Designing a minibinder against a DUF1330 domain-containing protein

The surface this binder covers is made of helices and neighboring loops, with a nonpolar patch and several charged side chains. It belongs to a DUF1330 domain-containing protein from Flavobacteriaceae. All structures here are computer models, and all effects on binding are predicted from them rather than measured.

Target sequence: MSQSYIEVTPEKFKEFIDFEIEGPFQMLNLLKFKEKVNETGTSGAEAYLEYMKAATPFFQDSKAKIIFNGKPMFNIIGPENHLEWDKVLIVEYASKQDFLGMITKEGYPGHLRTRALEDSRLILCTS

Starting binder sequence: MTRREKLEKRLKEAEKERHRLFKRLYDVVKKGGGKSKEEAERLAERKKDADRRIDYLEYLLNQ

Predicted structure:
């Protein structure tokens, strides 16, 4: 079993599908990019950018909103000699059905996301 | 058809298969039932195999 977390497991997918949420919610992405993607010769950061470009029409179709896109600089509280994440991305979705519809739509480039990442967290949030 | 065009076609086919497997995984998990966990796990494994095939084809295209 991998010690990194990149794709949803079937068990967690069921948990999310069964989780009742009615209104807008936010997906907090904590992302650690691969140093290099051997298959393309690009960095993980470049590969993630390609994912975002390819995913843009799908985000727009689902009316997803990027409400925060930031680069961690250093931990004020946390491991002193280790910065765990390369990017913090928060995307708001109007409904769970919009999110699920987006990721299951033909052509959605989920494999480009997977290929870019060394590790990640995807955390469902409400406000 | 050139060798590159053949590889690009195989890549497109592998990407479609990955999507088909993921969509079916979603449908199985959403429907639920007594055998859904086992089927979802099999589909997730097959999707990983498709991911490896995609990676290999992109490696070849990047040579």
């Amino acid at each position: 079993m991998s010690q990194s977390y990149i794709e949803v497991t079937p068990e967690k997918f069921k948990e999310f599908i069964d989780f009742e949420i009615e209104g807008p919610f936010q997906m907090l992405n904590l992302l650690k990019f691969k140093e290099k993607v051997n298959e393309t010769g690009t960095s993980g950061a470049e590969a993630y950018l390609e994912y975002m470009k390819a995913a843009t029409p799908f985000f727009q179709d689902s009316k997803a909103k990027i409400i925060f896109n930031g680069k961690p600089m250093f931990n004020i509280i946390g491991p002193e000699n280790h910065l765990e994440w390369d990017k913090v991305l928060i995307v708001e979705y109007a409904s769970k059905q919009d999110f699920l519809g987006m990721i299951t739509k033909e052509g959605y480039p989920g494999h480009l996301r997977t290929r870019a990442l060394e590790d990640s967290r995807l955390i469902l949030c409400t406000s | 058809m050139t060798r590159r065009e053949k590889l690009e076609k195989r890549l497109k086919e592998a990407e479609k298969e990955r999507h088909r497997l993921f969509k079916r995984l979603y449908d199985v998990v959403k429907k639920g039932g007594g055998k859904s966990k086992e089927e979802a796990e099999r589909l997730a494994e097959r999707k990983k195999d498709a991911d490896r095939r995609i990676d290999y084809l992109e490696y070849l295209l990047n040579q």

The binder has 63 residues and meets the target with two helices. The first lies across target P10, F13, I17, L100, I103 and T104, the second reaches target E39 and R115, and both contact target E7 and H111. Each variant is made from and compared with the best design so far, called the reference.

1. What does K to H at position 47, in the second helix, do? It is predicted to be harmful, so the starting design remains the reference. Lysine forms a salt bridge with target E7, whereas histidine makes a hydrogen bond to it. Shorter and mostly uncharged, histidine is probably a poorer partner for the carboxylate, and a new contact between binder L25 and target F13 does not compensate.

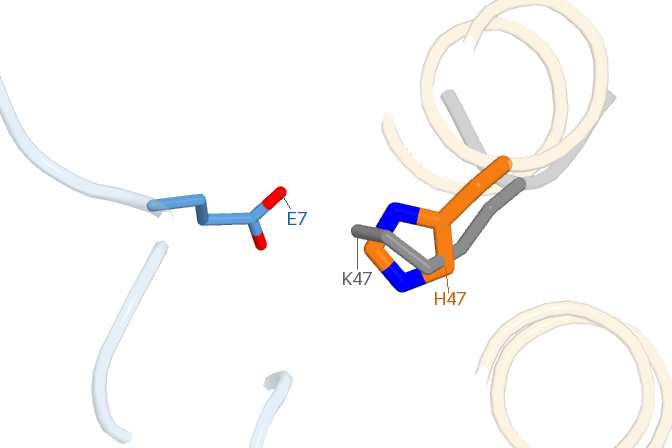
K to H at position 47 beside target E7, with the old side chain in gray, the new one in orange and target residues in blue. Each close-up shows one of several predicted models, with close polar atoms joined by dashes; the description keeps to bonds found in a majority of the models.

2. How does E to T at position 58, in the second helix, fare? The calculation favors it, and this variant becomes the reference. Glutamate has a salt bridge with target R115. Threonine hydrogen-bonds to that arginine and rests against both it and target E39, while binder D55 takes up a salt bridge with R115. The benefit may come from engaging the arginine with less negative charge near E39.

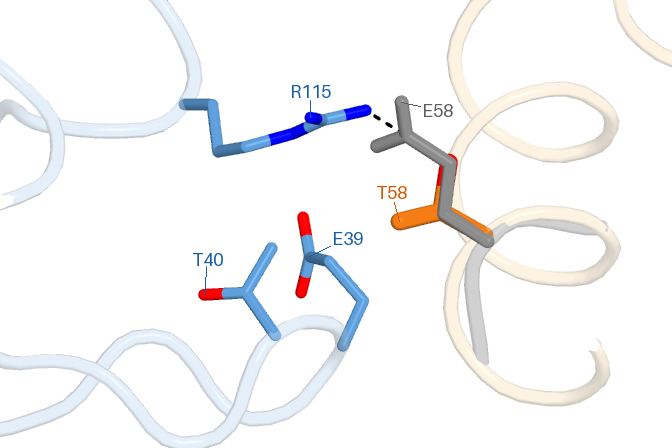
E to T at position 58, with target E39, T40 and R115.

3. Does E to Q at position 41, in the second helix, make a difference? The modelled interaction stays about the same, and E41 is kept. Glutamate only grazes target P10, while glutamine makes a hydrogen bond to target E11. Such a bond may be worth little if water can satisfy the same groups.

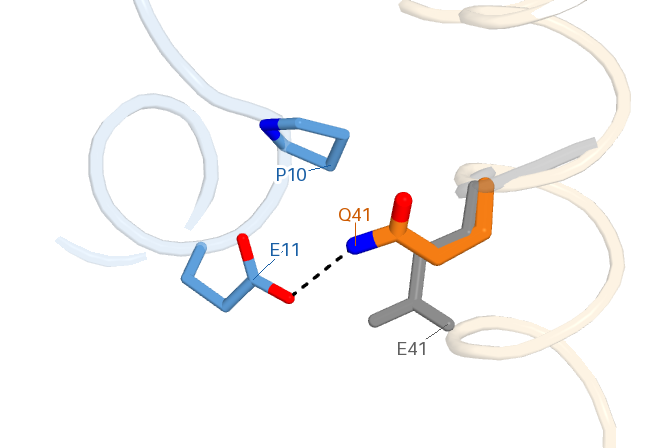
E to Q at position 41, with target P10 and E11.

4. What follows from F to L at position 22, in the first helix? The variant is expected to be a weaker binder and is set aside. Phenylalanine lies against target F13, I103 and T104, but leucine finds no lasting contact. Binder L25 and A44 also lose target P10, and binder V29 shifts from target I17 to P10 and F13. Leucine seems too small to fill the ring's place.

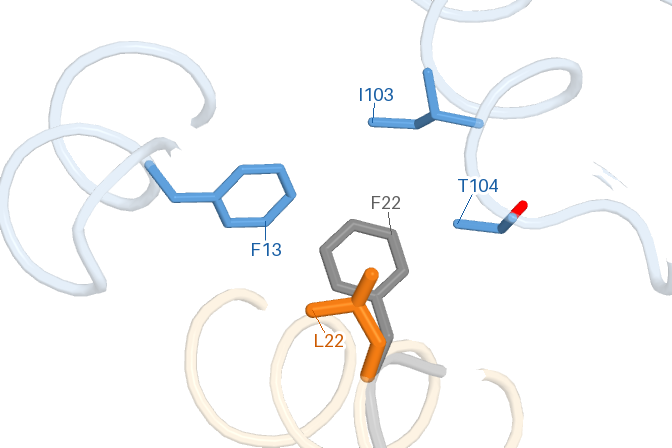
F to L at position 22, with target F13, I103 and T104.

5. What about K to F at position 30, in the first helix? This substitution is predicted to destabilize the complex, so lysine stays. Both side chains lean on target I17, which lysine can do through the hydrocarbon part of its chain. The contacts do not explain why the ring does worse.

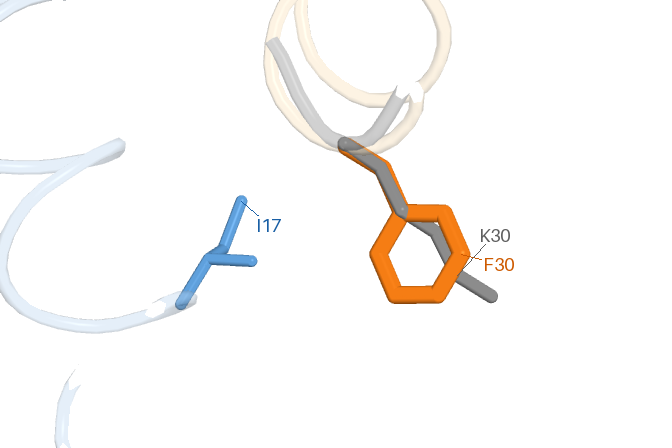
K to F at position 30, with target I17.

6. How does the design respond to Y to H at position 59, in the second helix? The substitution is predicted to be harmless, but it is not adopted. Tyrosine sits against target E39, while the smaller histidine only brushes target N38 and E39. Close contact between this ring and the loop apparently contributes little.

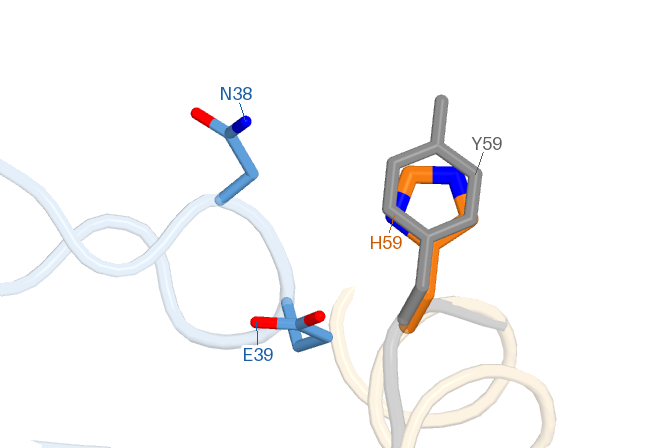
Y to H at position 59, with target N38 and E39.

7. What is the effect of R to N at position 18, in the first helix? The calculation neither favors nor disfavors it, and arginine is retained. Arginine forms a salt bridge with target E7 and lies against target H111, whereas asparagine merely skims H111. Binder F22 also loses target T104, and binder D55 and T58 give up contacts with target R115. These losses may be offset as binder H19 gains a hydrogen bond to the backbone of target K105 and binder L25 reaches target F13.

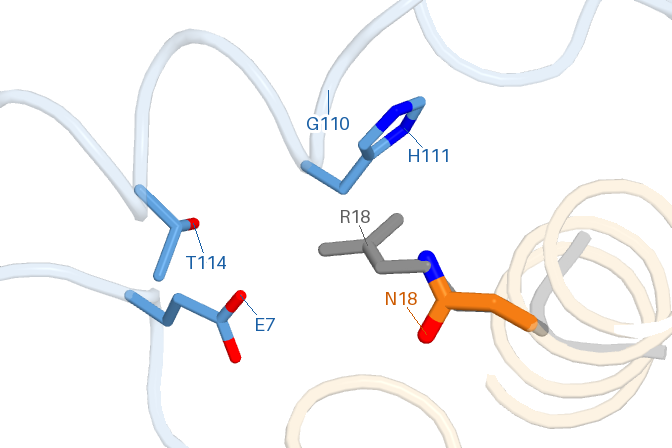
R to N at position 18, with target E7, G110, H111 and T114.

8. Where does E to N at position 41 lead? Predicted binding is essentially unchanged, as is the reference. Like glutamate, asparagine has only a glancing contact with target P10. Together with the glutamine variant, this suggests a peripheral position where the negative charge matters little.

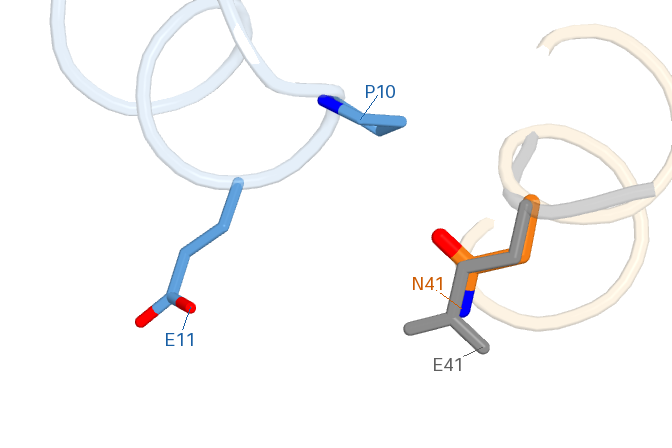
E to N at position 41, with target P10 and E11.

9. What happens with Y to M at position 26, in the first helix? The modelled interaction gets much weaker, and tyrosine stays. Its ring spans target F13, I17, L100 and T104, of which methionine keeps only F13 and T104. Binder F22 also loses target F13, binder L25 loses target P10, and binder V29 moves from target I17 to P10 and F13. A broad, rigid ring probably both covers this nonpolar patch and keeps its neighbors seated, as a flexible chain may not.

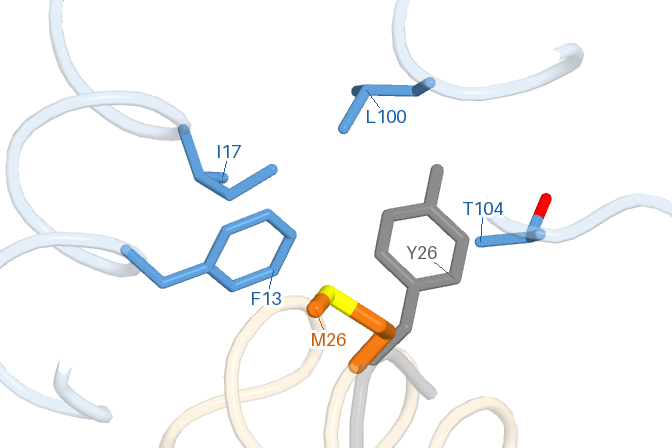
Y to M at position 26, with target F13, I17, L100 and T104.

10. Does D to N at position 55, in the second helix, change anything? It is predicted to be neutral and is not carried forward. Aspartate touches target E39, a like charge, while forming a salt bridge with target R115. Asparagine keeps the E39 contact without the repulsion or the bridge, so the effects may cancel.

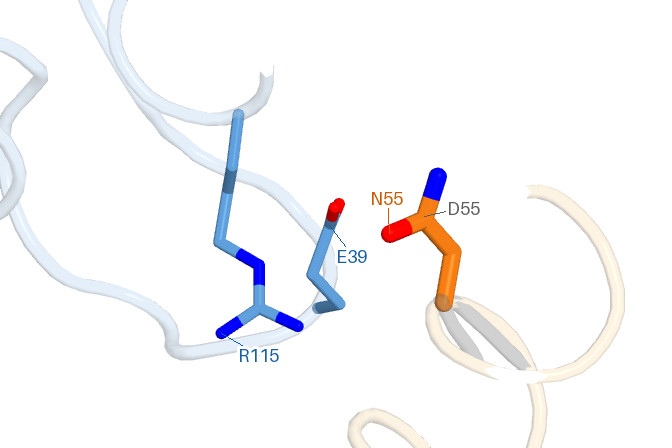
D to N at position 55, with target E39 and R115.

11. How does E to I at position 15, in the first helix, turn out? It is predicted to stabilize the complex and joins T58 in the reference. Glutamate hardly reaches target H111, whereas isoleucine settles against it, plausibly giving the ring a nonpolar surface to rest on. Other shifts may contribute: binder R18 gains a hydrogen bond to target T114, and binder H19 gains one to the backbone of target K105. Meanwhile, binder H19 and F22 ease away from target E106 and T104 respectively, and binder D55 loses its bridge to target R115.

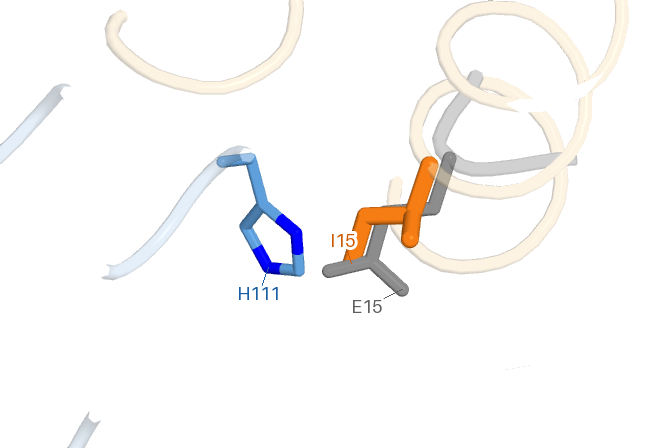
E to I at position 15, with target H111.

12. What comes of Y to W at position 59? The variant is expected to bind about as well as the reference, which keeps its tyrosine. Either ring lies against target E39, and the larger one finds no new partner. With histidine also tolerated, ring size seems unimportant here.

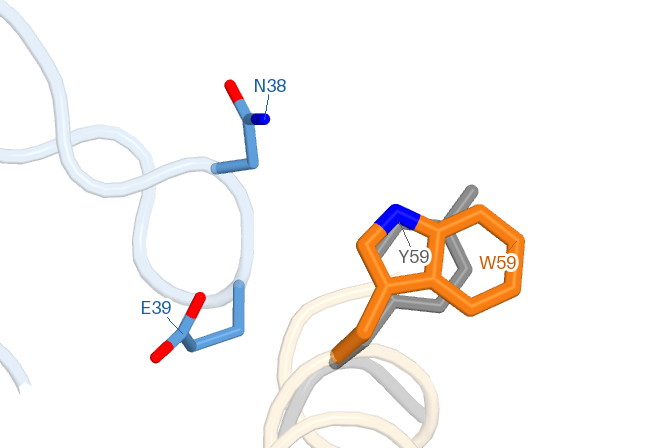
Y to W at position 59, with target N38 and E39.

13. And T to D at position 58? It is disfavored by the calculation, so threonine remains. Aspartate replaces the hydrogen bond to target R115 with a salt bridge and loses the contact with target E39. Both acids tried here pair with the arginine, yet both trail threonine, suggesting that a neutral side chain able to sit against E39 suits this site better.

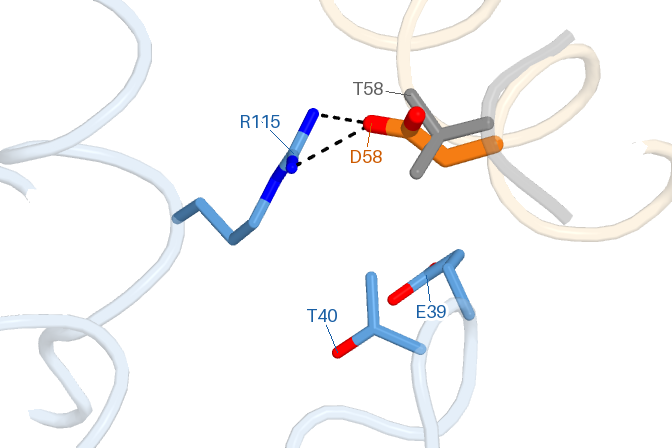
T to D at position 58, with target E39, T40 and R115.

14. What does D to N at position 55 do now that the reference carries I15? Again the modelled interaction holds steady, and aspartate is kept. This time there is no bridge to target R115 to lose, and asparagine still touches target E39 while removing the like charge. That makes cancellation an incomplete explanation; more likely, charge at this position has little influence.

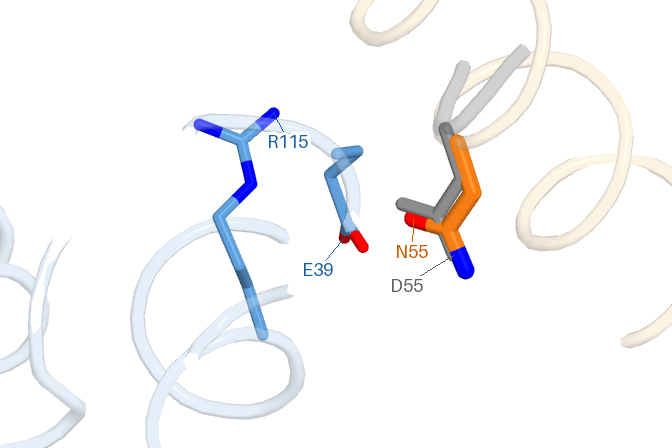
D to N at position 55, with target E39 and R115.

15. What results from D to Q at position 51, in the second helix? The variant is expected to be a stronger binder and becomes the reference. Aspartate places a negative charge near target E7. The longer, neutral glutamine hydrogen-bonds to the backbone of target H111 and fits against H111 and T114. In addition, binder R18 meets target G110, binder L25 meets target F13, and binder D55 regains its bridge to target R115. Relief of repulsion and the new contacts may both help, but this variant cannot separate them.

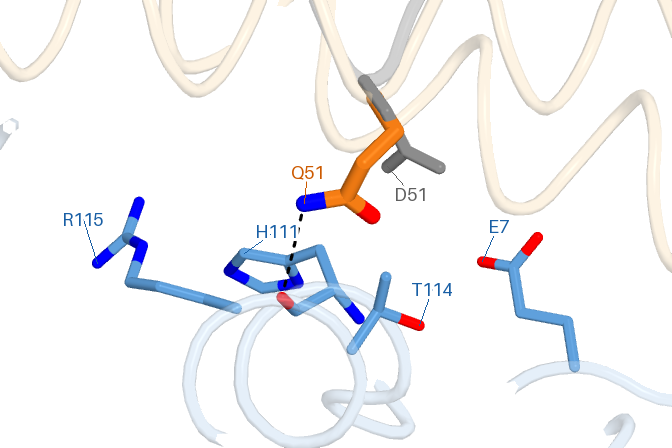
D to Q at position 51, with target E7, H111, T114 and R115.

16. How does I to V at position 15 compare? It is predicted to be harmless but offers no gain, so isoleucine stays. Valine, one carbon smaller, still rests against target H111. Either branched nonpolar side chain appears to supply enough surface.

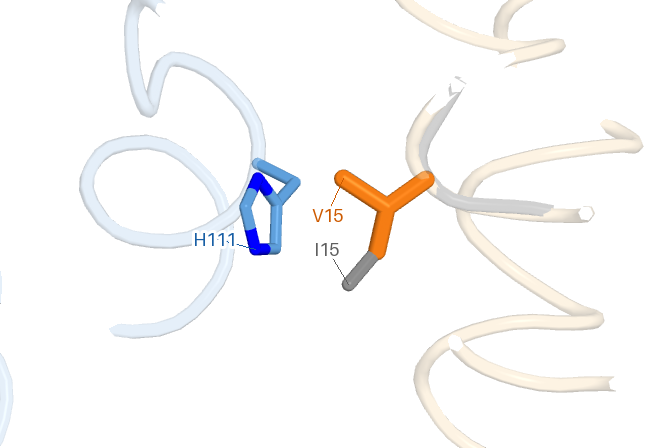
I to V at position 15, with target H111.

The best design overall is variant 15, which combines E to I at position 15, D to Q at position 51 and E to T at position 58. The calculation strongly favors it over the starting design, and its interface is predicted with confidence.

Final binder sequence: MTRREKLEKRLKEAIKERHRLFKRLYDVVKKGGGKSKEEAERLAERKKDAQRRIDYLTYLLNQ

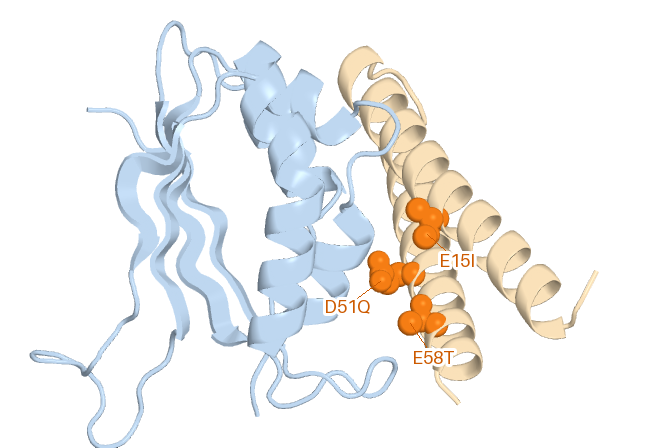
The whole final complex, with the target in pale blue, the binder in pale orange and the side chains that differ from the start as orange spheres.

What does this target want from a binder? The predictions favor aromatic rings at binder positions 22 and 26, covering the patch formed by target F13, I17, L100, I103 and T104. Around target H111, they favor a branched nonpolar residue, I or V, at position 15 and a glutamine at position 51 that reaches the target backbone. They also prefer lysine at position 47, paired with target E7, and threonine at position 58, against target E39 and R115. Binder positions 18, 41, 55 and 59 tolerate the substitutions tried.

The predictions argue against replacing the ring with leucine at position 22 or, above all, methionine at position 26. They also disfavor histidine at position 47, phenylalanine at position 30, and acidic side chains at positions 51 and 58, near the target's own glutamates, even where a salt bridge is available.